The target is a stress-response A/B barrel domain-containing protein from Ascomycota, possibly a single domain of it. Its site consists mostly of loops, bordered by strand and helix residues, several of them acidic.

Target sequence: MTIVHIVLFEFKPTVGHEVVQDVCKRMLALRQNCIHPTTKQPYILESTGGRDHSPEGHQVGGFTHGFVSHFATEEDRRYYLEEDPAHQAFVKSLEGVIEHVRVVDYTPGVY

Starting minibinder, 92 residues: SMIDKGNFSEPVKKVLYTIENIQEMILRMAKGIRPPSEAIFKRIRRAMRILMKLFNKLSKKEKKKAMKMMKKMMKKFKKEMKKIMKKKAAQQ

In silico complex, binder last:
Amino acid sequence: MTIVHIVLFEFKPTVGHEVVQDVCKRMLALRQNCIHPTTKQPYILESTGGRDHSPEGHQVGGFTHGFVSHFATEEDRRYYLEEDPAHQAFVKSLEGVIEHVRVVDYTPGVY
Amino acid sequence: SMIDKGNFSEPVKKVLYTIENIQEMILRMAKGIRPPSEAIFKRIRRAMRILMKLFNKLSKKEKKKAMKMMKKMMKKFKKEMKKIMKKKAAQQ
């Protein structure tokens, strides 16, 4: 049973392209940098992300980029969200860069 | 980019990045990469308000530098829009 973690970012309109690319690369690098304290291994199973080019226009808000990450267990997600120092440092680094964040988590097949 | 290569203060860079981001949103809609939506128009309007606030805070010297680059950016933007409109007309 995996958990799918979806994060949408809206970058502030004052932020240049190089900063946007840096943030996106650092977001994806969390897969390598987030290490579980017990196993001493990376615990984020898969991560992808990119710039929105949806043709349907159903979005509420001005989100610009989307990211999908996977966790094997709820405890790995809890550690990521509450304790992981790489994640905490990344979140702090978003100050002044990100306007809005939206998060949706699901377990495949659970409706 | 022209902005990163230029010798601009950080306040001027913020003004120029904001203009660049507005232009890019418009160009992406014109190219069909992202359809027009109220969400994008709302973002553009907000970016325009921020742009005016940032520009008004610039010093007289900074305003002069920013306006010179803004003129170049507008000329480039108009060229890109013209190219896109020609391409769409040719597809009819």

At the start, the binder's first two helices meet the target loop around Pro13, and their connecting loop reaches target Asp52, Pro55 and Gln59. All structures and binding effects here come from computation, not experiment. Each round applies mutations to the incumbent, the best binder so far.

## Round 1: I19N/E24D/R34Q

With I19N/E24D/R34Q, predicted affinity is higher, and the variant becomes the incumbent. Binder loop residue 34 trades a salt bridge with target Asp52 and a hydrogen bond to Gln59 for packing against target His53 and a bond to the Ser54 backbone. Binder Asp24 keeps the salt bridge to target Arg51, while position 19 makes no lasting contact. No single mutation can be credited.

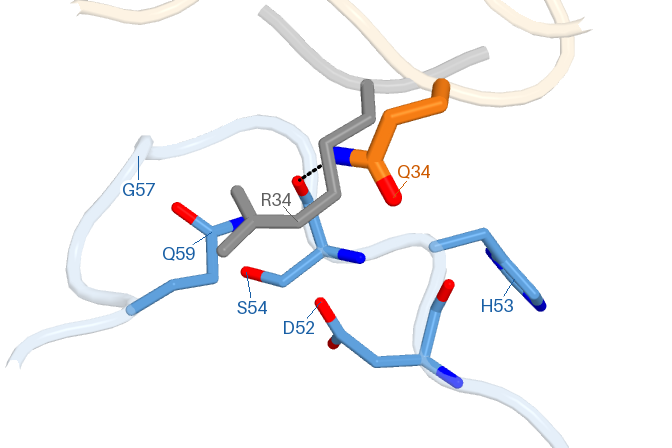
R34Q near target Asp52, His53, Ser54 and Gln59, with the old side chain gray, the new one orange and target residues blue. Each close-up shows one of several predicted models, with close polar atoms joined by dashes; some don't hold up in repeat predictions, and the text doesn't count them.

## Round 2: Y17R/S37P/L54K

Y17R/S37P/L54K gives much lower predicted affinity and is dropped. No reliable binding arrangement emerges. In the incumbent, helix 1 lays Tyr17 against target Val15 and Gly16, whereas binder Ser37 and Leu54 only graze the target. A flexible, charged arginine may be a poor substitute for that flat ring.

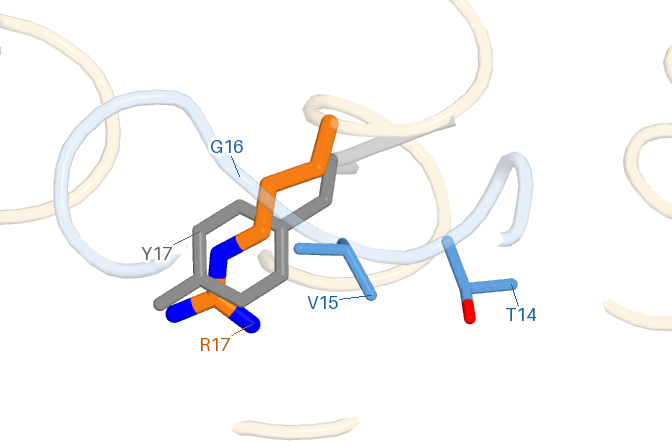
Y17R beside target Thr14, Val15 and Gly16.

## Round 3: S1L/Y17F/R46D

Predicted affinity is lower for S1L/Y17F/R46D, so the incumbent stays. The binder shifts, its first residue loses a backbone hydrogen bond to target Glu18, and its Phe17 covers target Gly16 but no longer Val15. On helix 2, R46D removes the salt bridge to target Glu99, plausibly a cost, since aspartate cannot pair with another negative charge.

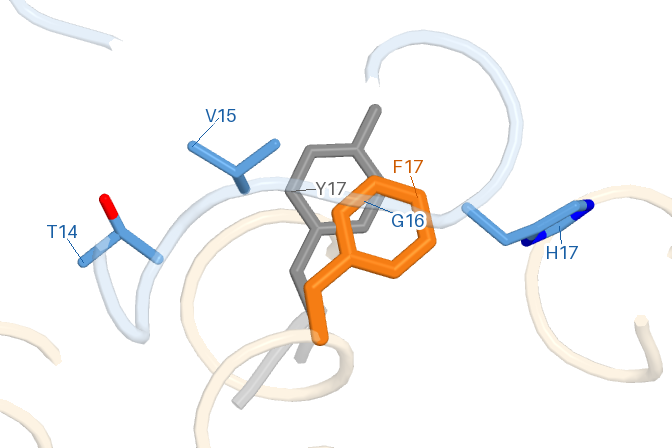
Y17F with target residues Thr14 through His17.

## Round 4: A47R/I50M/L54V

A47R/I50M/L54V is discarded, with far lower predicted affinity. Along the incumbent's helix 2, Ile50 rests on target Pro13, while binder Ala47 and Leu54 brush the same loop. The variant cannot be placed with confidence, but a long arginine at position 47 could crowd the proline.

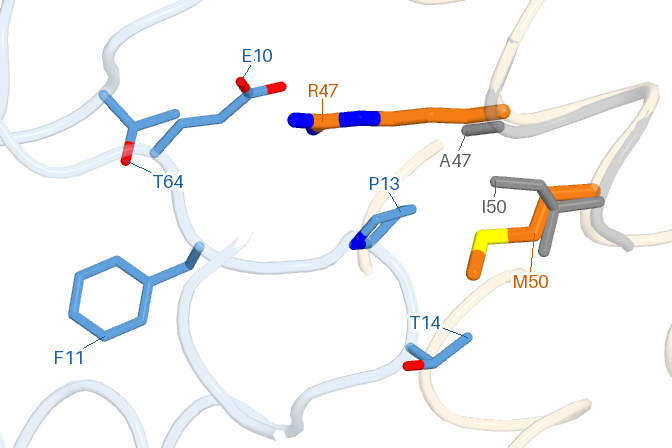
A47R and I50M overlaid on the earlier pose, near target Pro13 and Thr14.

## Round 5: G32A/I40T/K76M

Predicted affinity is higher with G32A/I40T/K76M, and all three carry forward. Binder Thr40, on helix 2, gains packing and a hydrogen bond to the backbone of target Val60, while binder Ala32 lightly touches that loop. Position 76 makes no steady contact.

The binder also repositions: its Ile33 bonds backbone to backbone with target Pro55, and its Arg28 forms a salt bridge with target Asp52 while giving up earlier contacts. The benefit may come from this overall resettling.

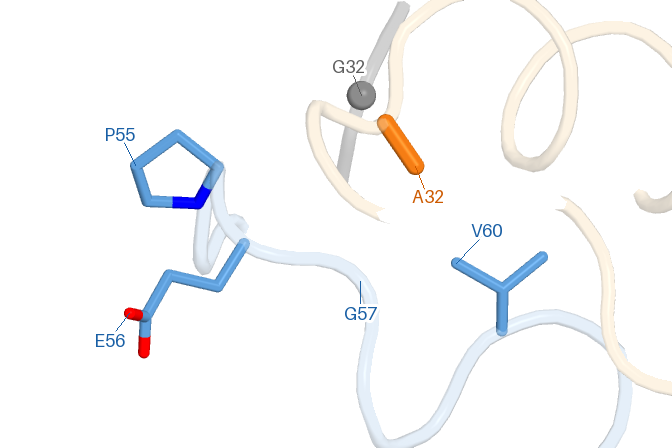
G32A near target Pro55, Glu56, Gly57 and Val60, with the old binder overlaid on the new pose.

## Round 6: Y17L/M25F/I33M

For Y17L/M25F/I33M, predicted affinity is much lower, and the incumbent stands. All three original side chains provide packing: binder Tyr17 on target Val15 and Gly16, binder Met25 on target Gly61, and binder Ile33 on target Pro55 and Glu56. With no dependable model of the new complex, the responsible change is unclear.

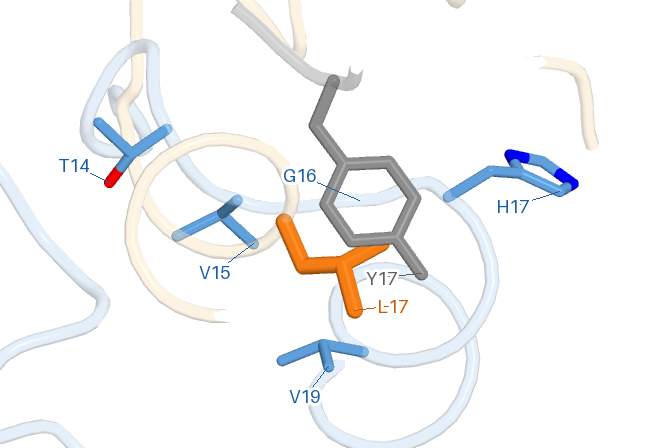
Y17L superimposed on the earlier pose, beside target Val15 and Gly16.

## Round 7: S9T/K14L/K78E

S9T/K14L/K78E leaves predicted affinity about the same and is not adopted. Binder positions 9 and 78 have no steady partner before or after. On helix 1, Leu14 only skims target Thr14, where lysine packed, suggesting that this contact contributes little.

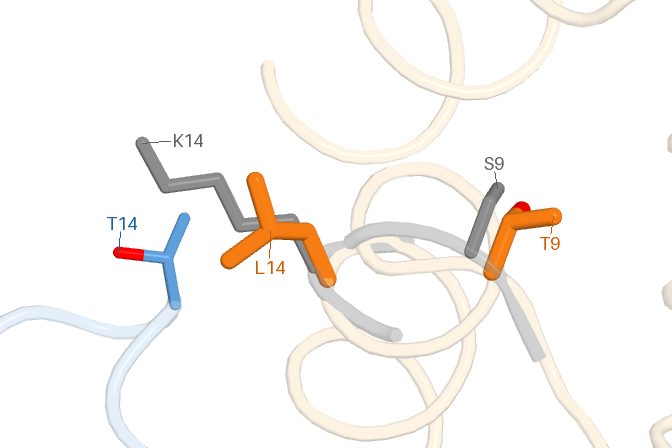
K14L and S9T, shown with target Thr14.

## Round 8: A32T/R46Q/L54F

A32T/R46Q/L54F has lower predicted affinity and is set aside. Binder Thr32 now packs against target Pro55 and Gly57, and binder Phe54 against target Thr14. Neutral Gln46, however, loses the binder's salt bridge to target Glu99. As in round 3, that loss is a likely cost, apparently not repaid by the added packing.

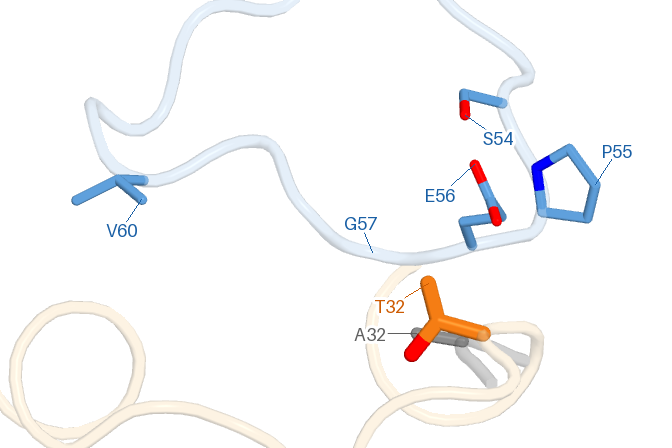
A32T next to target Pro55, Glu56 and Gly57.

## Round 9: I33K/T40M/M67R

Predicted affinity is essentially unchanged by I33K/T40M/M67R, so the incumbent remains. Binder Lys33 keeps the bond to target Pro55, which uses only backbone atoms, and position 67 stays out of contact. Binder Met40 lets go of target Val60, but binder Arg43 now bonds to that residue's backbone, perhaps compensating.

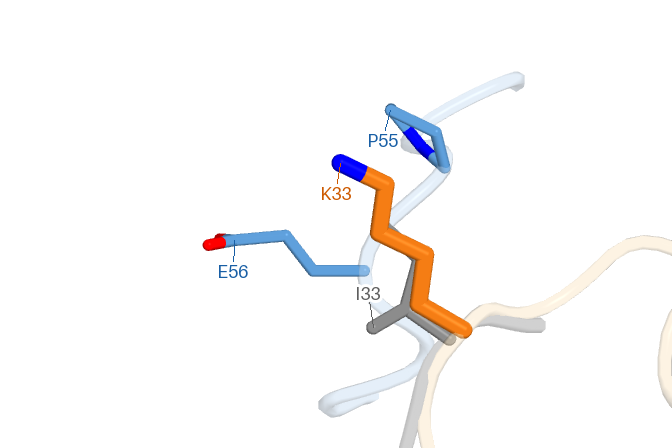
I33K beside target Pro55 and Glu56.

## Round 10: D4L/T40V/A47L

Much lower predicted affinity rules out D4L/T40V/A47L. The new side chains still touch target Glu18, Val60 and Pro13, respectively. Valine lacks threonine's hydroxyl and loses the hydrogen bond to target Val60, although round 9 tolerates replacing binder Thr40. The binder's Asn21 also stops packing on target Pro13, so a bulkier residue 47 may disturb the fit. These contacts do not fully explain so large a drop.

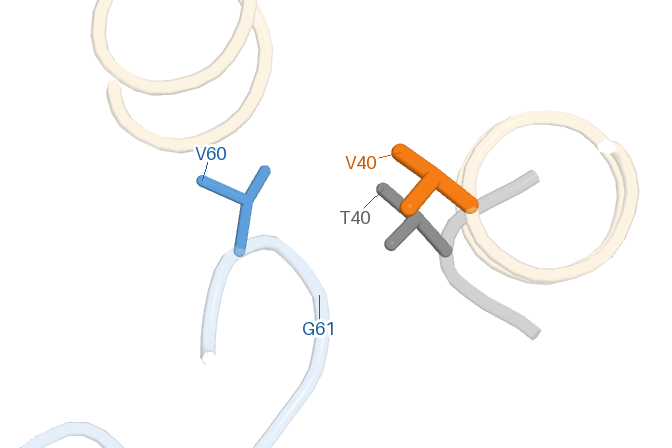
T40V with target Val60 and Gly61.

## Round 11: D4Y/D24Q/R43Y

D4Y/D24Q/R43Y yields higher predicted affinity and becomes the incumbent. Binder Tyr4 lies against target Glu18 without aspartate's like charge. On helix 2, Tyr43 gives up arginine's salt bridge to target Glu10 and packs on target Pro13 and Gly62. Binder Gln24 loses the bridge to target Arg51.

Elsewhere, binder Ser1 gains hydrogen bonding to target Glu18, and binder Ile50 settles on target Pro13. Less repulsion and better packing seem to outweigh the lost charge pairs.

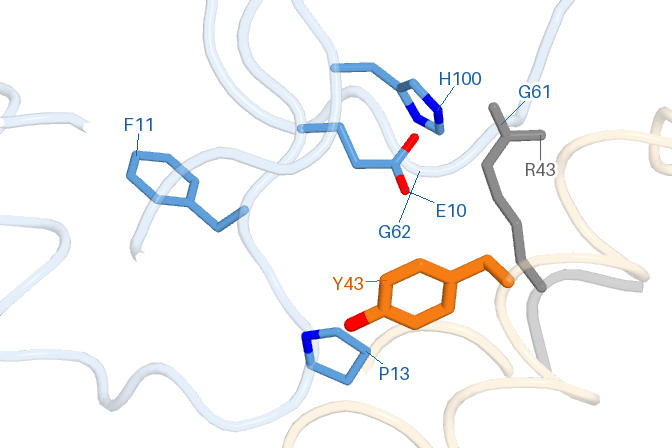
R43Y among target Glu10, Pro13, Gly61 and Gly62.

## Round 12: Y4N/Q24E/R28Y

Predicted affinity is far lower with Y4N/Q24E/R28Y, which is rejected. The incumbent's Arg28, on helix 1, pairs with target Asp52, bonds to the backbone of target Gly61 and Phe63, and leans on target Thr64. Tyrosine lacks the charge and multiple hydrogen-bond donors for this network. That is a plausible cause, though the variant has no trustworthy pose.

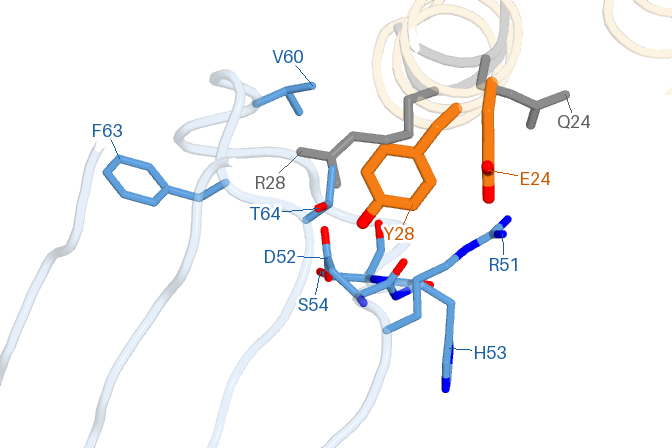
R28Y and Q24E overlaid on the earlier pose, near target Arg51, Asp52 and Phe63.

## Round 13: Y17K/I33M/T40G

Y17K/I33M/T40G has much lower predicted affinity and is not kept. How it would bind is unresolved. Lysine removes the ring covering target Val15 and Gly16, and glycine may loosen the binder's helix 2. Neither can be separated from the change at binder Ile33, beside target Pro55.

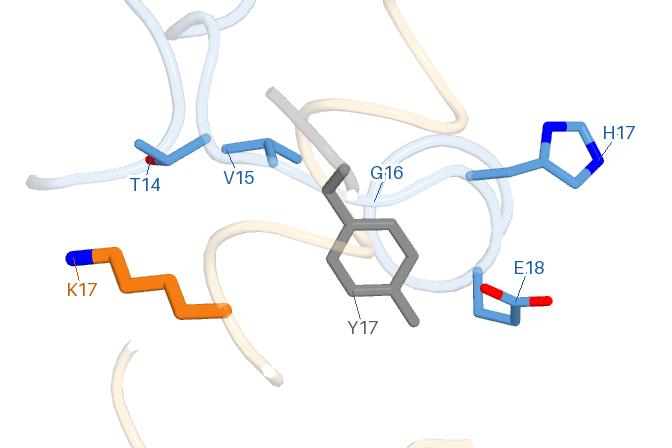
Y17K placed on the earlier pose, with target Thr14 through Glu18.

## Round 14: T18V/R28K/T40R

With T18V/R28K/T40R, predicted affinity is far lower, leaving the incumbent in place. No convincing complex emerges. Lysine retains the charge at binder position 28 but probably cannot span target Asp52 and the nearby backbone as arginine's branched tip does. Binder Thr18 and Thr40 make only glancing contacts, though a large Arg40 could add crowding.

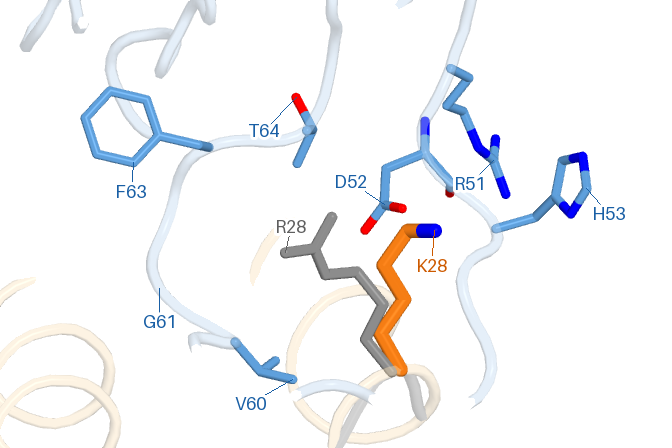
R28K overlaid on the earlier pose, near target Asp52, Gly61, Phe63 and Thr64.

## Round 15: R28I/M29V/I33F

R28I/M29V/I33F is dropped for much lower predicted affinity. The binder moves, and its nonpolar Ile28 merely grazes target Gln59, with arginine's network gone. Binder Phe33 loses target Pro55, binder Ser1 loses target Glu18, and position 29 remains unengaged. Such widespread loss fits an anchoring role for binder Arg28.

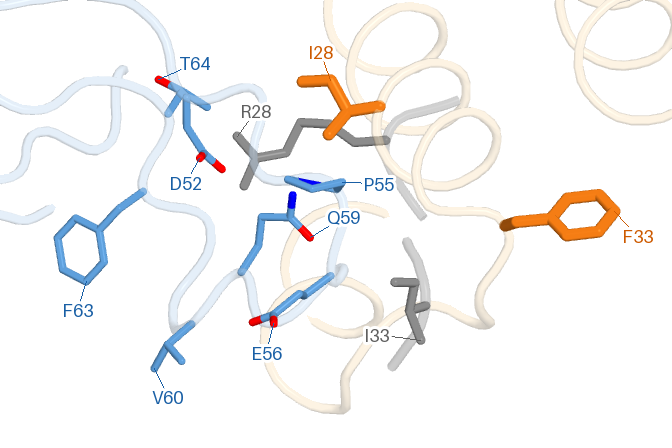
R28I and I33F with target Asp52, Pro55 and Gln59.

## Round 16: I33M/A39R/Y43M

Predicted affinity is lower for I33M/A39R/Y43M, and the incumbent holds. Binder Met33 extends its backbone bonding to target Glu56, and binder Arg39 forms a salt bridge with target Glu10. Yet binder residues 43 and 50 both leave target Pro13, and binder Arg28 loses its bond to target Phe63. These losses may matter more than the new contacts.

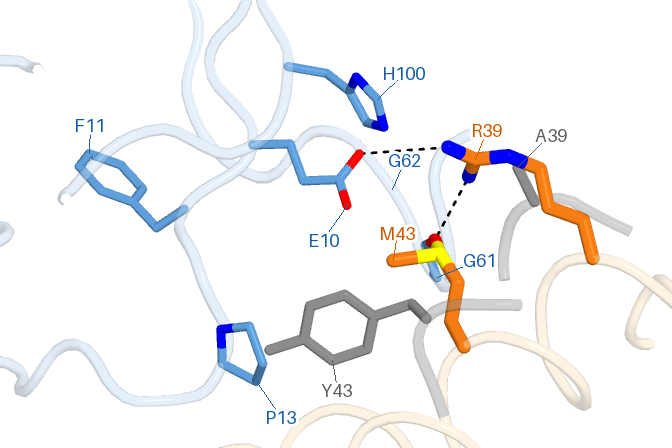
Y43M and A39R near target Glu10, Pro13 and Gly62.

## Round 17: Y17F/M25F/A32I

Y17F/M25F/A32I gives far lower predicted affinity and is discarded. Its placement is uncertain. Because Y17F allows a defined pose in round 3, suspicion also falls on added bulk: the incumbent's flexible Met25 lies on target Gly62, and its small Ala32 skirts target Pro55 through Gly57.

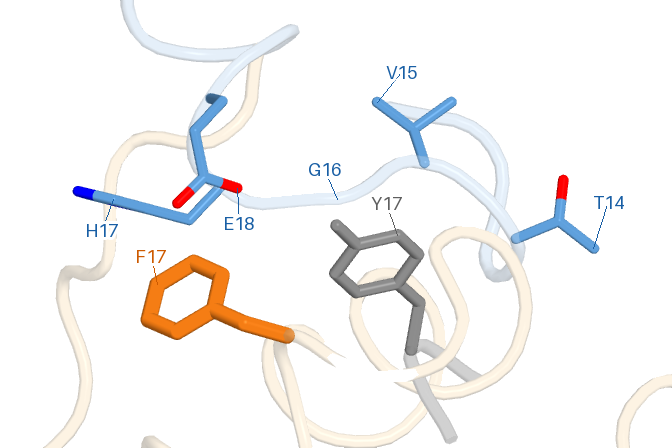
Y17F superimposed on the earlier pose, beside target Val15 and Gly16.

## Round 18: Y4F/Y17D/A39L

For Y4F/Y17D/A39L, predicted affinity is much lower, so nothing carries forward. The complex is not reliably modelled. Binder position 4 stays aromatic, and the original Ala39 hardly meets target Gly61. Y17D is the likeliest cause, putting a short, charged group where a ring covered target Val15 and Gly16.

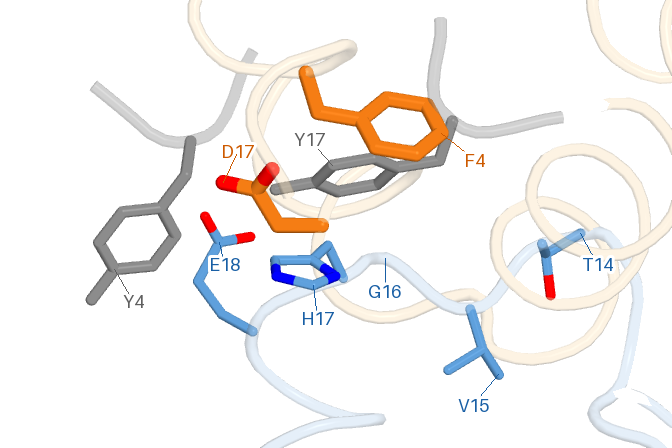
Y17D and Y4F overlaid on the earlier pose, near target Val15, Gly16 and Glu18.

## Round 19: R28Y/I33Y/S37T

R28Y/I33Y/S37T leads to far lower predicted affinity, and the incumbent is retained. No credible pose is found. Binder Ser37 is peripheral, so the probable costs are removing the arginine that pairs with target Asp52 and enlarging the side chain against target Pro55.

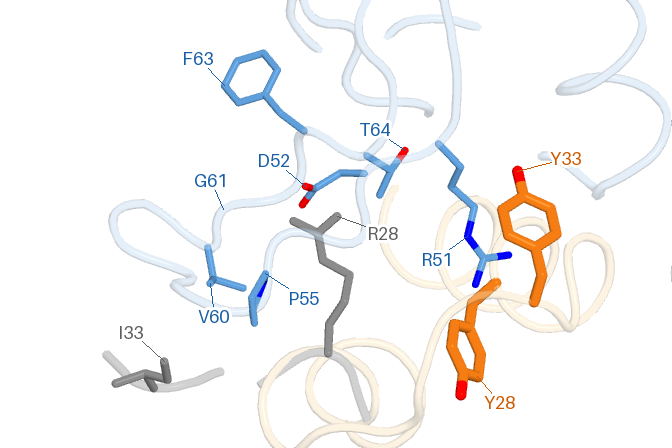
R28Y and I33Y placed on the earlier pose, near target Asp52, Pro55 and Phe63.

## What the predictions favor

The best design is the one from round 11, with far higher predicted affinity than the start. It carries D4Y/I19N/E24Q/G32A/R34Q/I40T/R43Y/K76M.

Final sequence: SMIYKGNFSEPVKKVLYTNENIQQMILRMAKAIQPPSEATFKYIRRAMRILMKLFNKLSKKEKKKAMKMMKKMMKMFKKEMKKIMKKKAAQQ

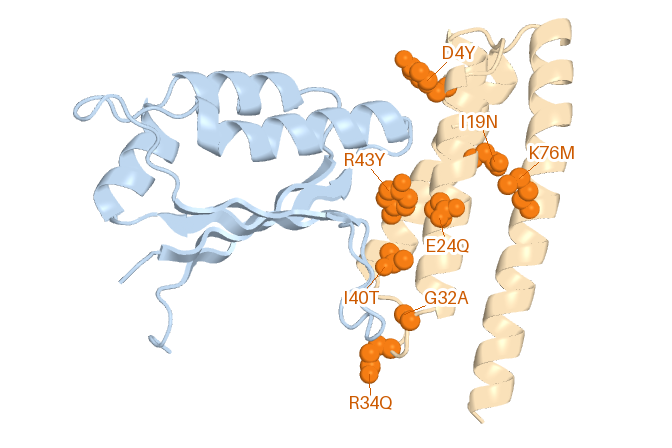
The whole final complex, with the target pale blue, the binder pale orange and side chains that differ from the start as orange spheres.

Since mutations always come in groups, preferences at single positions are inferences. The predictions most consistently favor arginine at binder position 28, joining target Asp52 to nearby loop backbone, and tyrosine at binder position 17, covering target Val15 and Gly16. Every variant replacing either has lower predicted affinity, as does each that removes binder Arg46, the partner of target Glu99.

Around target Pro13, the favored binder surface combines aromatic Tyr43, small Ala47 and hydrophobic Ile50, with Asn21 bonding to the target backbone. The binder's Ile33 and Gln34 pair their backbones with target Pro55 and Glu56, while its Ser1 and uncharged Tyr4 meet target Glu18.

The predictions argue against extra bulk at binder positions 25, 32 and 47, rings at 33, and probably a negative charge at 4. They also discourage trading close packing on the target's loops for an additional salt bridge.